Designing a minibinder against TonB

How can a small protein cover exposed aromatic and aliphatic side chains while satisfying the polar groups and backbone around them? That is the problem posed by this site on the bacterial energy transducer TonB. The structures and outcomes here are all computed predictions, and none has been tested at the bench.

Target sequence: MKKILLFILPVYLSFAQEKENKIITQGYPIDQQYYIGGEVQFYKELHQVLIDKKLKPCDNKNELYTAWIIINPDASIIIPKEQDVKDINEIRCTYNLVRDSFKYLNNWKPATVEGKSITANTYIAIFPDALFDNYKEGYNLDDYISAPEYTDGMNVFRERFVKVASFDRFRVKNIKRIVIDFSVSDKGEIEEIQPDKSSGNRKFDEMLINSIKKIGGTWTPGTIHGVPVNSRFRFPINLNYTD

Starting binder: MKKTEEDILYEILQEIFRRFGKPQNIEFTDTNDKVVFRVTKDNVYDANGKVIFKIKGDEIIKL

Predicted starting complex, target first:
């Protein structure tokens, strides 16, 4: 009877459930709000501005404006101004509502670190159909966000990742946890794959990126009010080493 | 170690470009349409037209 040398895999992977895979706003310290009274107050005041300034709702009820804005220590804001009409054509009404209304919003709240106000950014999404006649007290965008999903399910995605990833080719025992970030486009395509922090080993980081690419398959994009959006997806991986 | 305002803007722009892609030409304004900074294919400019960062491929480079 031949003795077969069984090599125990030097690492095995486990996956935590990620409650962070809703559309993530980055830039503010944890538990800080970008507006006095929070997101609910922000949308309440925006609703009031739209009515008080007699701005008109959009004919296309599915228009959705999204942008990162910058909030300065003096509570002033910096917003993107599109130069090419083609880039805003599908959301022109909403884009104009934002440009016409945000100057009347006066309760932006700067981020703070160690008691000092700092410049920080936040994600803003404006869905006009929720903010005119359909507006209800307590409106909160988070209730209308759906995260992107792998079409065959995340258990299948994890299983496929385990099959293609080549951790045994690397000496990275000092690494216990990785997060791979990638964009899921509004068409369900994966883009901009990277670890959220480099391991310091370029070939290892490239193996992580290539492993995500090799899984293949399709994604359902994230949505806001049912409208597909570009979003970031965080894929955390725990590395469990055997002796 | 303290961060400068320029270092903070650098980190913010890296995040914005990752989410929205690298624009070829976009202005960032205050709420009165006054330009605060501008992003082009190869540079980020301040309000006075001074280059504050360079762009090489997908990376923003501090000067």
């Amino acid at each position: 009877m031949k003795k077969i040398l069984l090599f125990i895999l030097p690492v095995y992977l486990s996956f935590a459930q990620e409650k962070e895979n809703k559309i993530i706003t980055q830039g503010y310290p944890i538990d800080q709000q970008y507006y006095i009274g929070g997101e609910v107050q922000f949308y309440k005041e925006l609703h009031q501005v739209l009515i008080d300034k007699k701005l008109k709702p959009c004919d296309n009820k599915n228009e959705l404006y999204t942008a990162w804005i910058i909030i300065n220590p003096d509570a002033s804001i910096i917003i993107p101004k599109e130069q090419d009409v083609k880039d805003i054509n599908e959301i022109r009404c909403t884009y104009n509502l934002v440009r016409d209304s945000f100057k009347y919003l006066n309760n932006w709240k700067p981020a703070t670190v160690e008691g000092k106000s700092i410049t920080a950014n936040t994600y803003i999404a404006i869905f006009p159909d929720a903010l005119f006649d359909n507006y209800k007290e307590g409106y909160n965008l988070d209730d209308y966000i759906s995260a992107p999903e792998y079409t065959d399910g995340m258990n299948v995605f994890r299983e496929r990742f385990v099959k293609v990833a080549s951790f045994d080719r690397f000496r990275v025992k000092n690494i216990k946890r990785i997060v791979i970030d990638f964009s899921v486009s509004d068409k369900g395509e994966i883009e901009e794959i990277q670890p959220d922090k480099s391991s310091g080993n370029r070939k290892f980081d490239e193996m992580l990126i290539n492993s995500i690419k090799k899984i293949g398959g399709t994604w359902t994009p994230g949505t806001i009010h049912g409208v597909p959006v570009n979003s970031r997806f965080r894929f955390p991986i725990n590395l469990n080493y055997t002796d | 170690m303290k961060k400068t305002e320029e270092d903070i803007l650098y980190e913010i722009l890296q995040e914005i470009f990752r989410r929205f892609g690298k624009p070829q030409n976009i202005e960032f304004t205050d709420t009165n349409d006054k330009v605060v900074f501008r992003v082009t294919k190869d540079n980020v400019y301040d309000a006075n037209g001074k280059v504050i960062f360079k762009i090489k491929g997908d990376e923003i480079i501090k000067l």

The 63-residue binder lays its first helix across TonB's Trp68, Ile70 and Thr119 to Asn121. Its first strand pairs, backbone to backbone, with TonB's Ile79 and Lys81. Each mutant is built from the working design, the best so far, and judged against it.

1. We need a binder at least as good as the working design. Does I12S/D30G clear that bar? No, it is predicted to fall far short. The binder's helical Ile12 originally rests against TonB's Ile70, Thr119, Ala120 and Asn121, while its loop residue Asp30 only grazes the target. The mutant has no reliable placement. Losing a hydrophobic side chain and loosening a loop could both contribute.

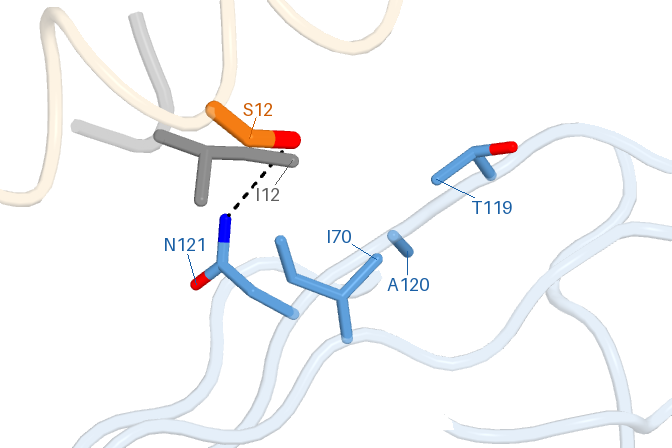
The I12S swap, with the old side chain gray, the new one orange, and TonB's Ile70, Thr119, Ala120 and Asn121 blue. Here and below, any dashes link polar atoms that lie close in one sampled model; the text follows the consensus of the predictions, so the two can differ.

2. Does N25S/F37V improve or worsen predicted binding? It worsens it. In the binder's second strand, the smaller Val37 loses the contact Phe37 makes with TonB's Ile70. The binder sits differently, and its loop position 25, formerly brushing TonB's Gln83, forms a backbone hydrogen bond with TonB's Asn240. Either swap could drive the shift.

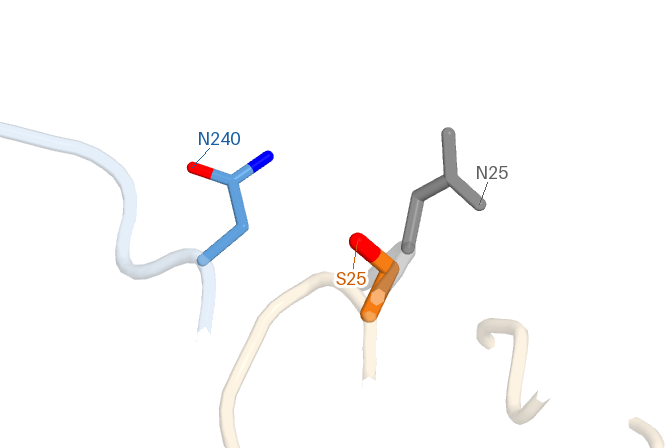
N25S beside TonB's Asn240, with the old binder laid onto the new pose.

3. What is the expected effect of Q24D on binding? Negative, and strongly so. The binder's Gln24 lies in a loop with no lasting target contact, yet the mutant cannot be placed with confidence. The contacts do not explain this.

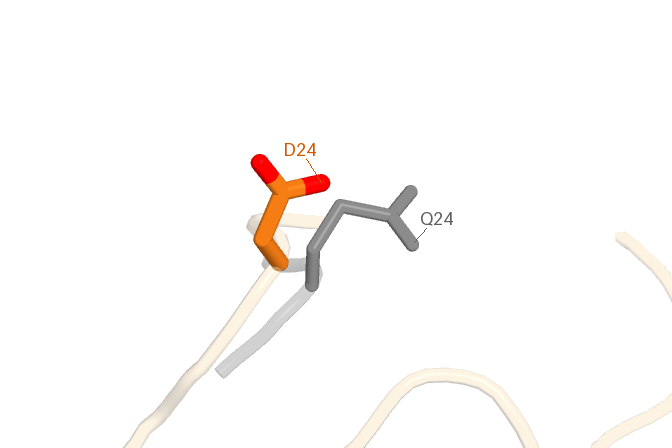
Q24D laid onto the earlier pose, with no TonB residue close enough to draw.

4. Is T31I at least as good as the working design? Yes, it is predicted to roughly match it. In this binder loop, Thr31 touches TonB's Ile77, Phe102 and Lys103, and the similarly branched isoleucine keeps Ile77 and Lys103. Extra hydrophobicity seems to buy nothing, so the starting design stays.

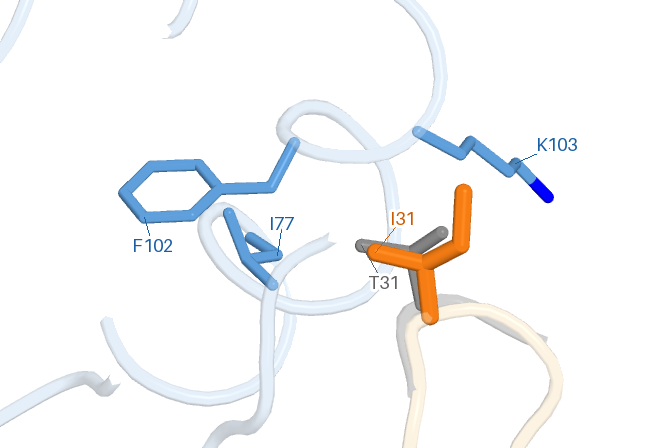
T31I with TonB's Ile77, Phe102 and Lys103.

5. Does I60V strengthen or weaken modelled binding? Neither; it looks neutral. Position 60, in the binder's fifth strand, has no regular contact with TonB before or after the swap, which is left behind.

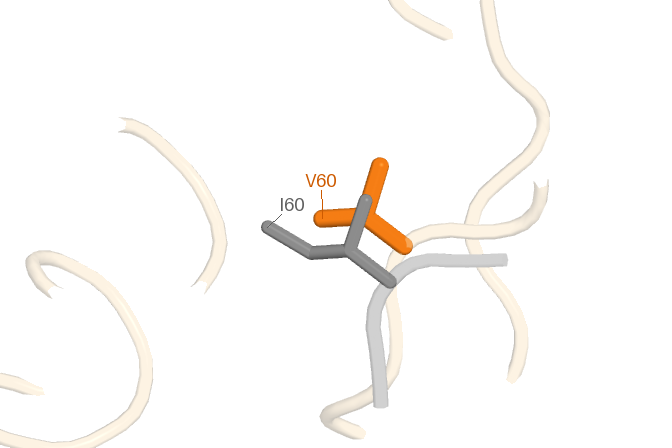
I60V, with no TonB residue near enough to show.

6. How does N25Y affect predicted binding? Positively. The binder's Asn25 only skims TonB's Gln83, whereas Tyr25 makes a backbone hydrogen bond to TonB's Asp84. The binder's helix adjusts too: Glu5 gains a hydrogen bond to TonB's Asn72 and contact with its Ile78, and Ile8 reaches TonB's Ile70. These gains apparently outweigh some packing lost by the binder's Ile12 and Phe37. This mutant becomes the working design.

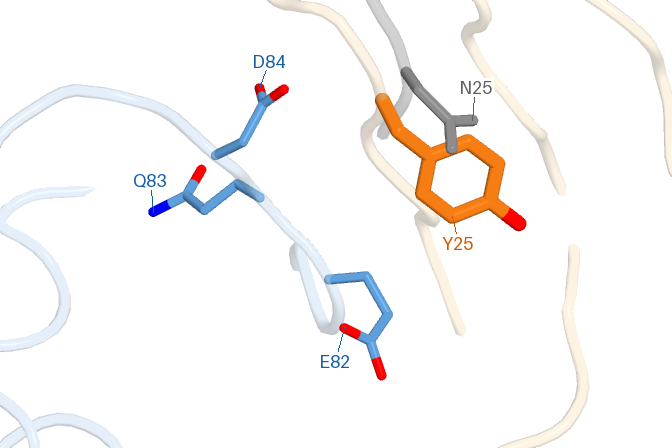
N25Y with TonB's Glu82, Gln83 and Asp84.

7. Does L9P measure up to the working design? No, the prediction puts it far below. The binder's Leu9 has only a glancing contact with TonB's Ile70, but with proline no dependable pose emerges. Proline lacks the backbone NH a helix needs, so it probably disrupts the helix that carries the neighbouring contacts.

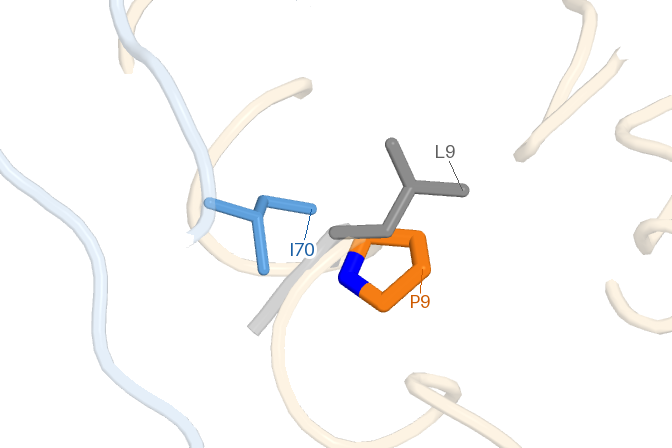
L9P laid onto the earlier pose, beside TonB's Ile70.

8. Does I8V improve or worsen computed binding? It improves it. On the binder's helix, valine meets the same TonB residues as isoleucine: Ile70, Thr119, Ala120 and Asn121. New hydrogen bonds join binder Glu11 to TonB's Asn121 and binder Arg19 to TonB's Thr25, suggesting that the shorter side chain lets the helix settle better. The working design now carries I8V and N25Y.

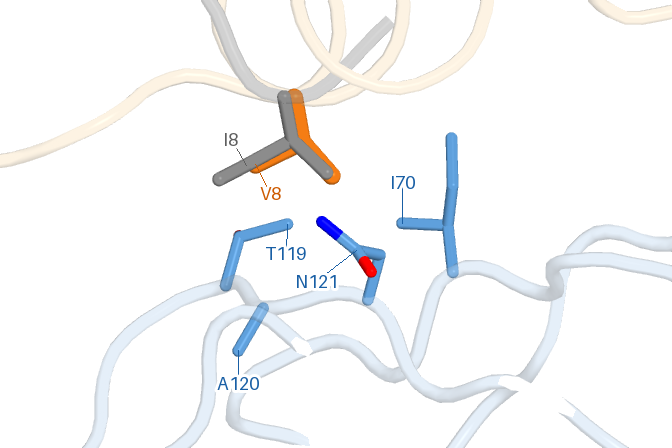
I8V among TonB's Ile70, Thr119, Ala120 and Asn121.

9. What is the predicted effect of F20Y/Y25N? Negative. At position 20 of the binder's helix, tyrosine keeps phenylalanine's contact with TonB's Trp68 but loses Asn230, while the restored binder Asn25 leans on TonB's Gln83. Binder Glu5 lets go of TonB's Asn72 and Ile78, and gains such as a salt bridge from binder Arg18 to TonB's Asp181 do not compensate. Undoing N25Y is a plausible cause, though this mutant cannot separate the swaps.

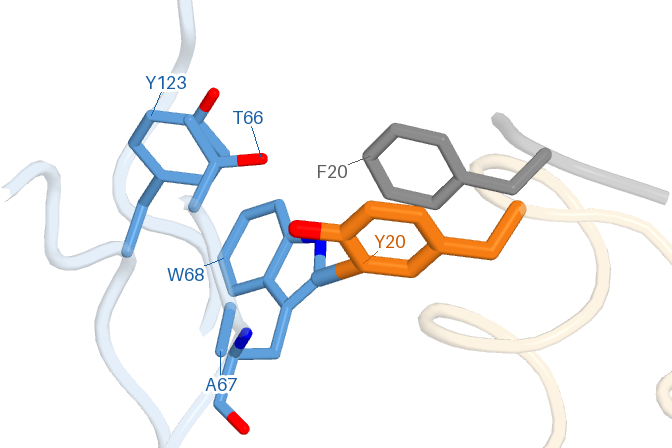
F20Y with TonB's Thr66, Ala67, Trp68 and Tyr123, the old binder laid onto the new pose.

10. Can E15D/F37H hold its own against the working design? No, it is predicted to fall short. On the binder's helix, the shorter Asp15 still touches TonB's Trp68, but the more polar strand residue His37 loses Phe37's faint contact with TonB's Ile70 and Ile78. Binder Glu11 also loses its bond to TonB's Asn121, and binder Arg19 leaves Trp68. The helix may be less well seated, through either swap.

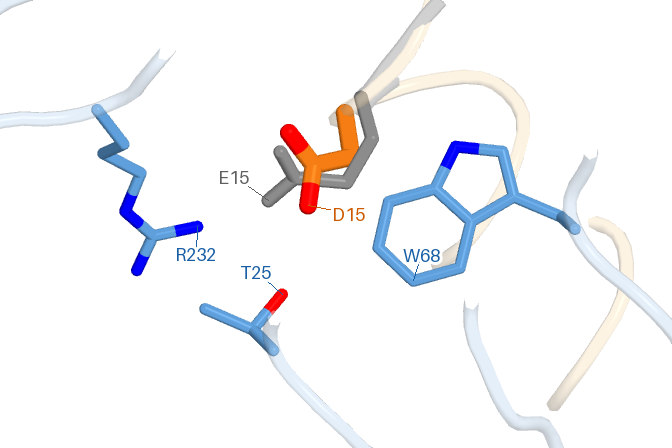
E15D with TonB's Thr25, Trp68 and Arg232.

11. Does V8Q/F28T help or hurt predicted binding? It hurts it badly. Binder Val8 sits against TonB's Ile70 patch, and binder Phe28, in the first strand, covers TonB's Ile78 and Pro80. The mutant finds no convincing pose, probably because hydrophobic contacts on both helix and strand turn polar at once.

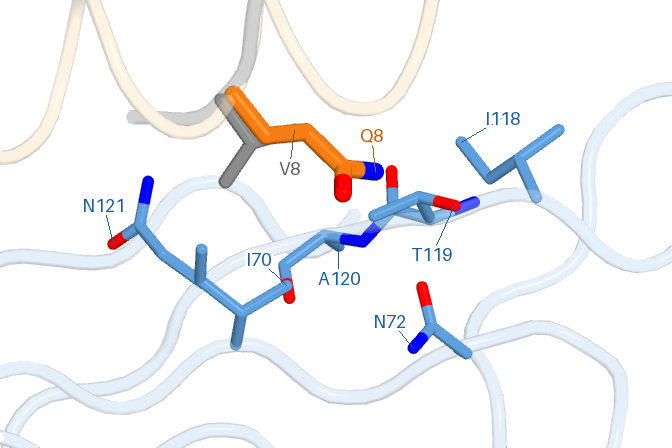
V8Q laid onto the earlier pose, near TonB's Ile70, Asn72 and Ile118 to Asn121.

12. Which word describes the modelled effect of F28Y? Negative. The binder's ring still covers TonB's Ile78 and Pro80 and now touches Ile79 as well, but binder Glu5 loses TonB's Asn72 and Ile78. The added hydroxyl may fit poorly on this nonpolar surface and nudge the helix aside.

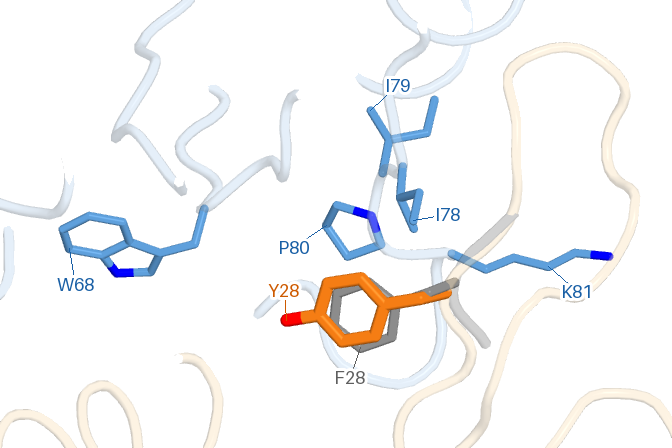
F28Y with TonB's Trp68 and Ile78 to Lys81.

13. Does V8F/I26Y reach the bar set by the working design? No, it is expected to miss by a wide margin. Binder Phe8 touches TonB's Ile118 and Thr119, abandoning Ile70, Ala120 and Asn121, and binder Glu5 again loses its hold. In the binder's first strand, position 26 trades light contact with TonB's Pro80 and Lys81 for Gln83. Phenylalanine may be too bulky for valine's place, though neither swap is tested alone.

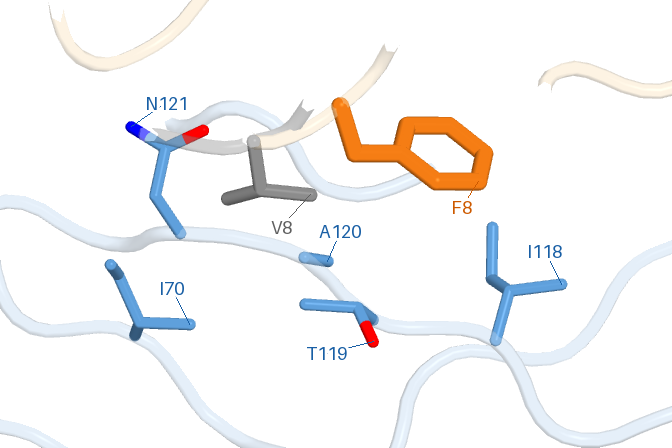
V8F with TonB's Ile70 and Ile118 to Asn121.

14. Is predicted binding better or worse with K2I? Neither; it looks about the same. This loop position near the binder's N-terminus makes no persistent target contact with either side chain. The bond from binder Glu11 to TonB's Asn121 disappears without evident cost, and the swap is not kept.

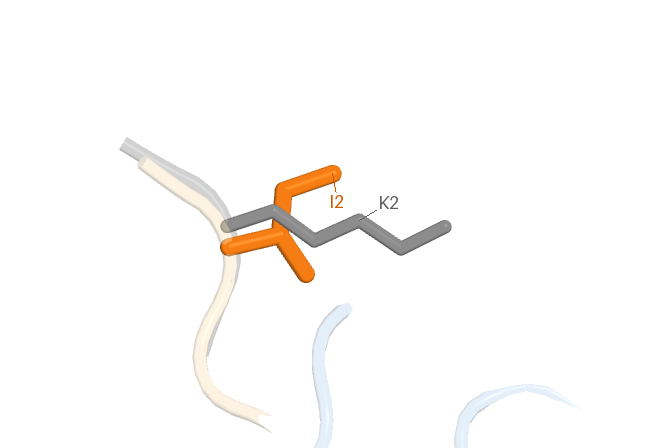
K2I, with no TonB residue within drawing range.

15. What is the computed effect of F20Y/T29I on binding? Positive. In the binder's first strand, Ile29 gives up threonine's hydrogen bond to TonB's Arg99, keeps the backbone pairing with TonB's Ile79, and now presses against Ile79 as well as Lys81. Binder Tyr20 retains TonB's Trp68 and Asn230, binder Glu15 gains a hydrogen bond to TonB's Thr25, and binder Arg19 meets TonB's Arg232. Added hydrophobic packing may help, but neither swap can take the credit alone. Both are kept.

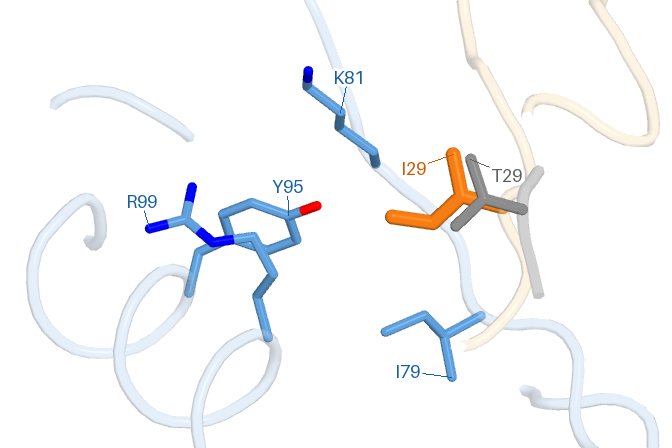
T29I with TonB's Ile79, Lys81, Tyr95 and Arg99.

The best design overall carries I8V/F20Y/N25Y/T29I. It is predicted to bind far better than the start, with a confidently modelled interface.

Final binder: MKKTEEDVLYEILQEIFRRYGKPQYIEFIDTNDKVVFRVTKDNVYDANGKVIFKIKGDEIIKL

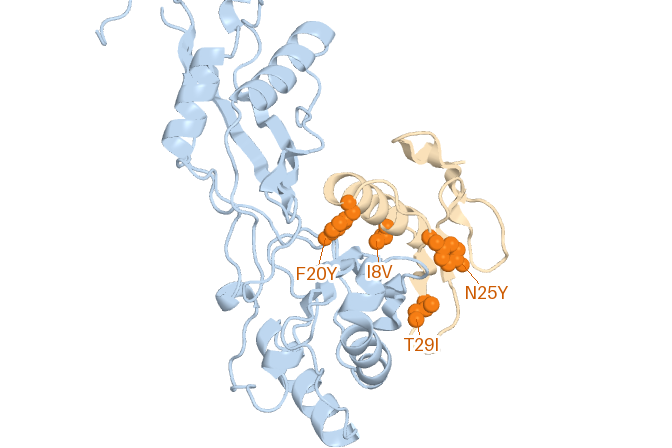
The final complex, with TonB pale blue, the binder pale orange, and side chains that differ from the start as orange spheres.

What, then, does TonB want from a binder? On the binder's helix, the predictions favor a compact valine at 8 and a hydrophobic Ile12 over TonB's Ile70 and Asn121, with Ile16, Arg19 and an aromatic ring at 20 around TonB's Trp68. The binder's long polar Glu5, Glu11, Glu15 and Arg19 supply hydrogen bonds, and several poorer mutants lose Glu5's contacts.

Along the binder's first strand, the predictions favor backbone pairing at 27 and 29 and phenylalanine at 28 over TonB's Ile78 and Pro80, with tyrosine at 25 in the preceding loop. Isoleucine suits position 29, at least alongside Tyr20. They argue against proline in the helix, tyrosine at 28 and aspartate at 24. Less certainly, since the evidence comes from paired swaps, they also disfavor polar or bulky residues at 8, small polar ones at 12 or 28, and replacing the binder's Phe37.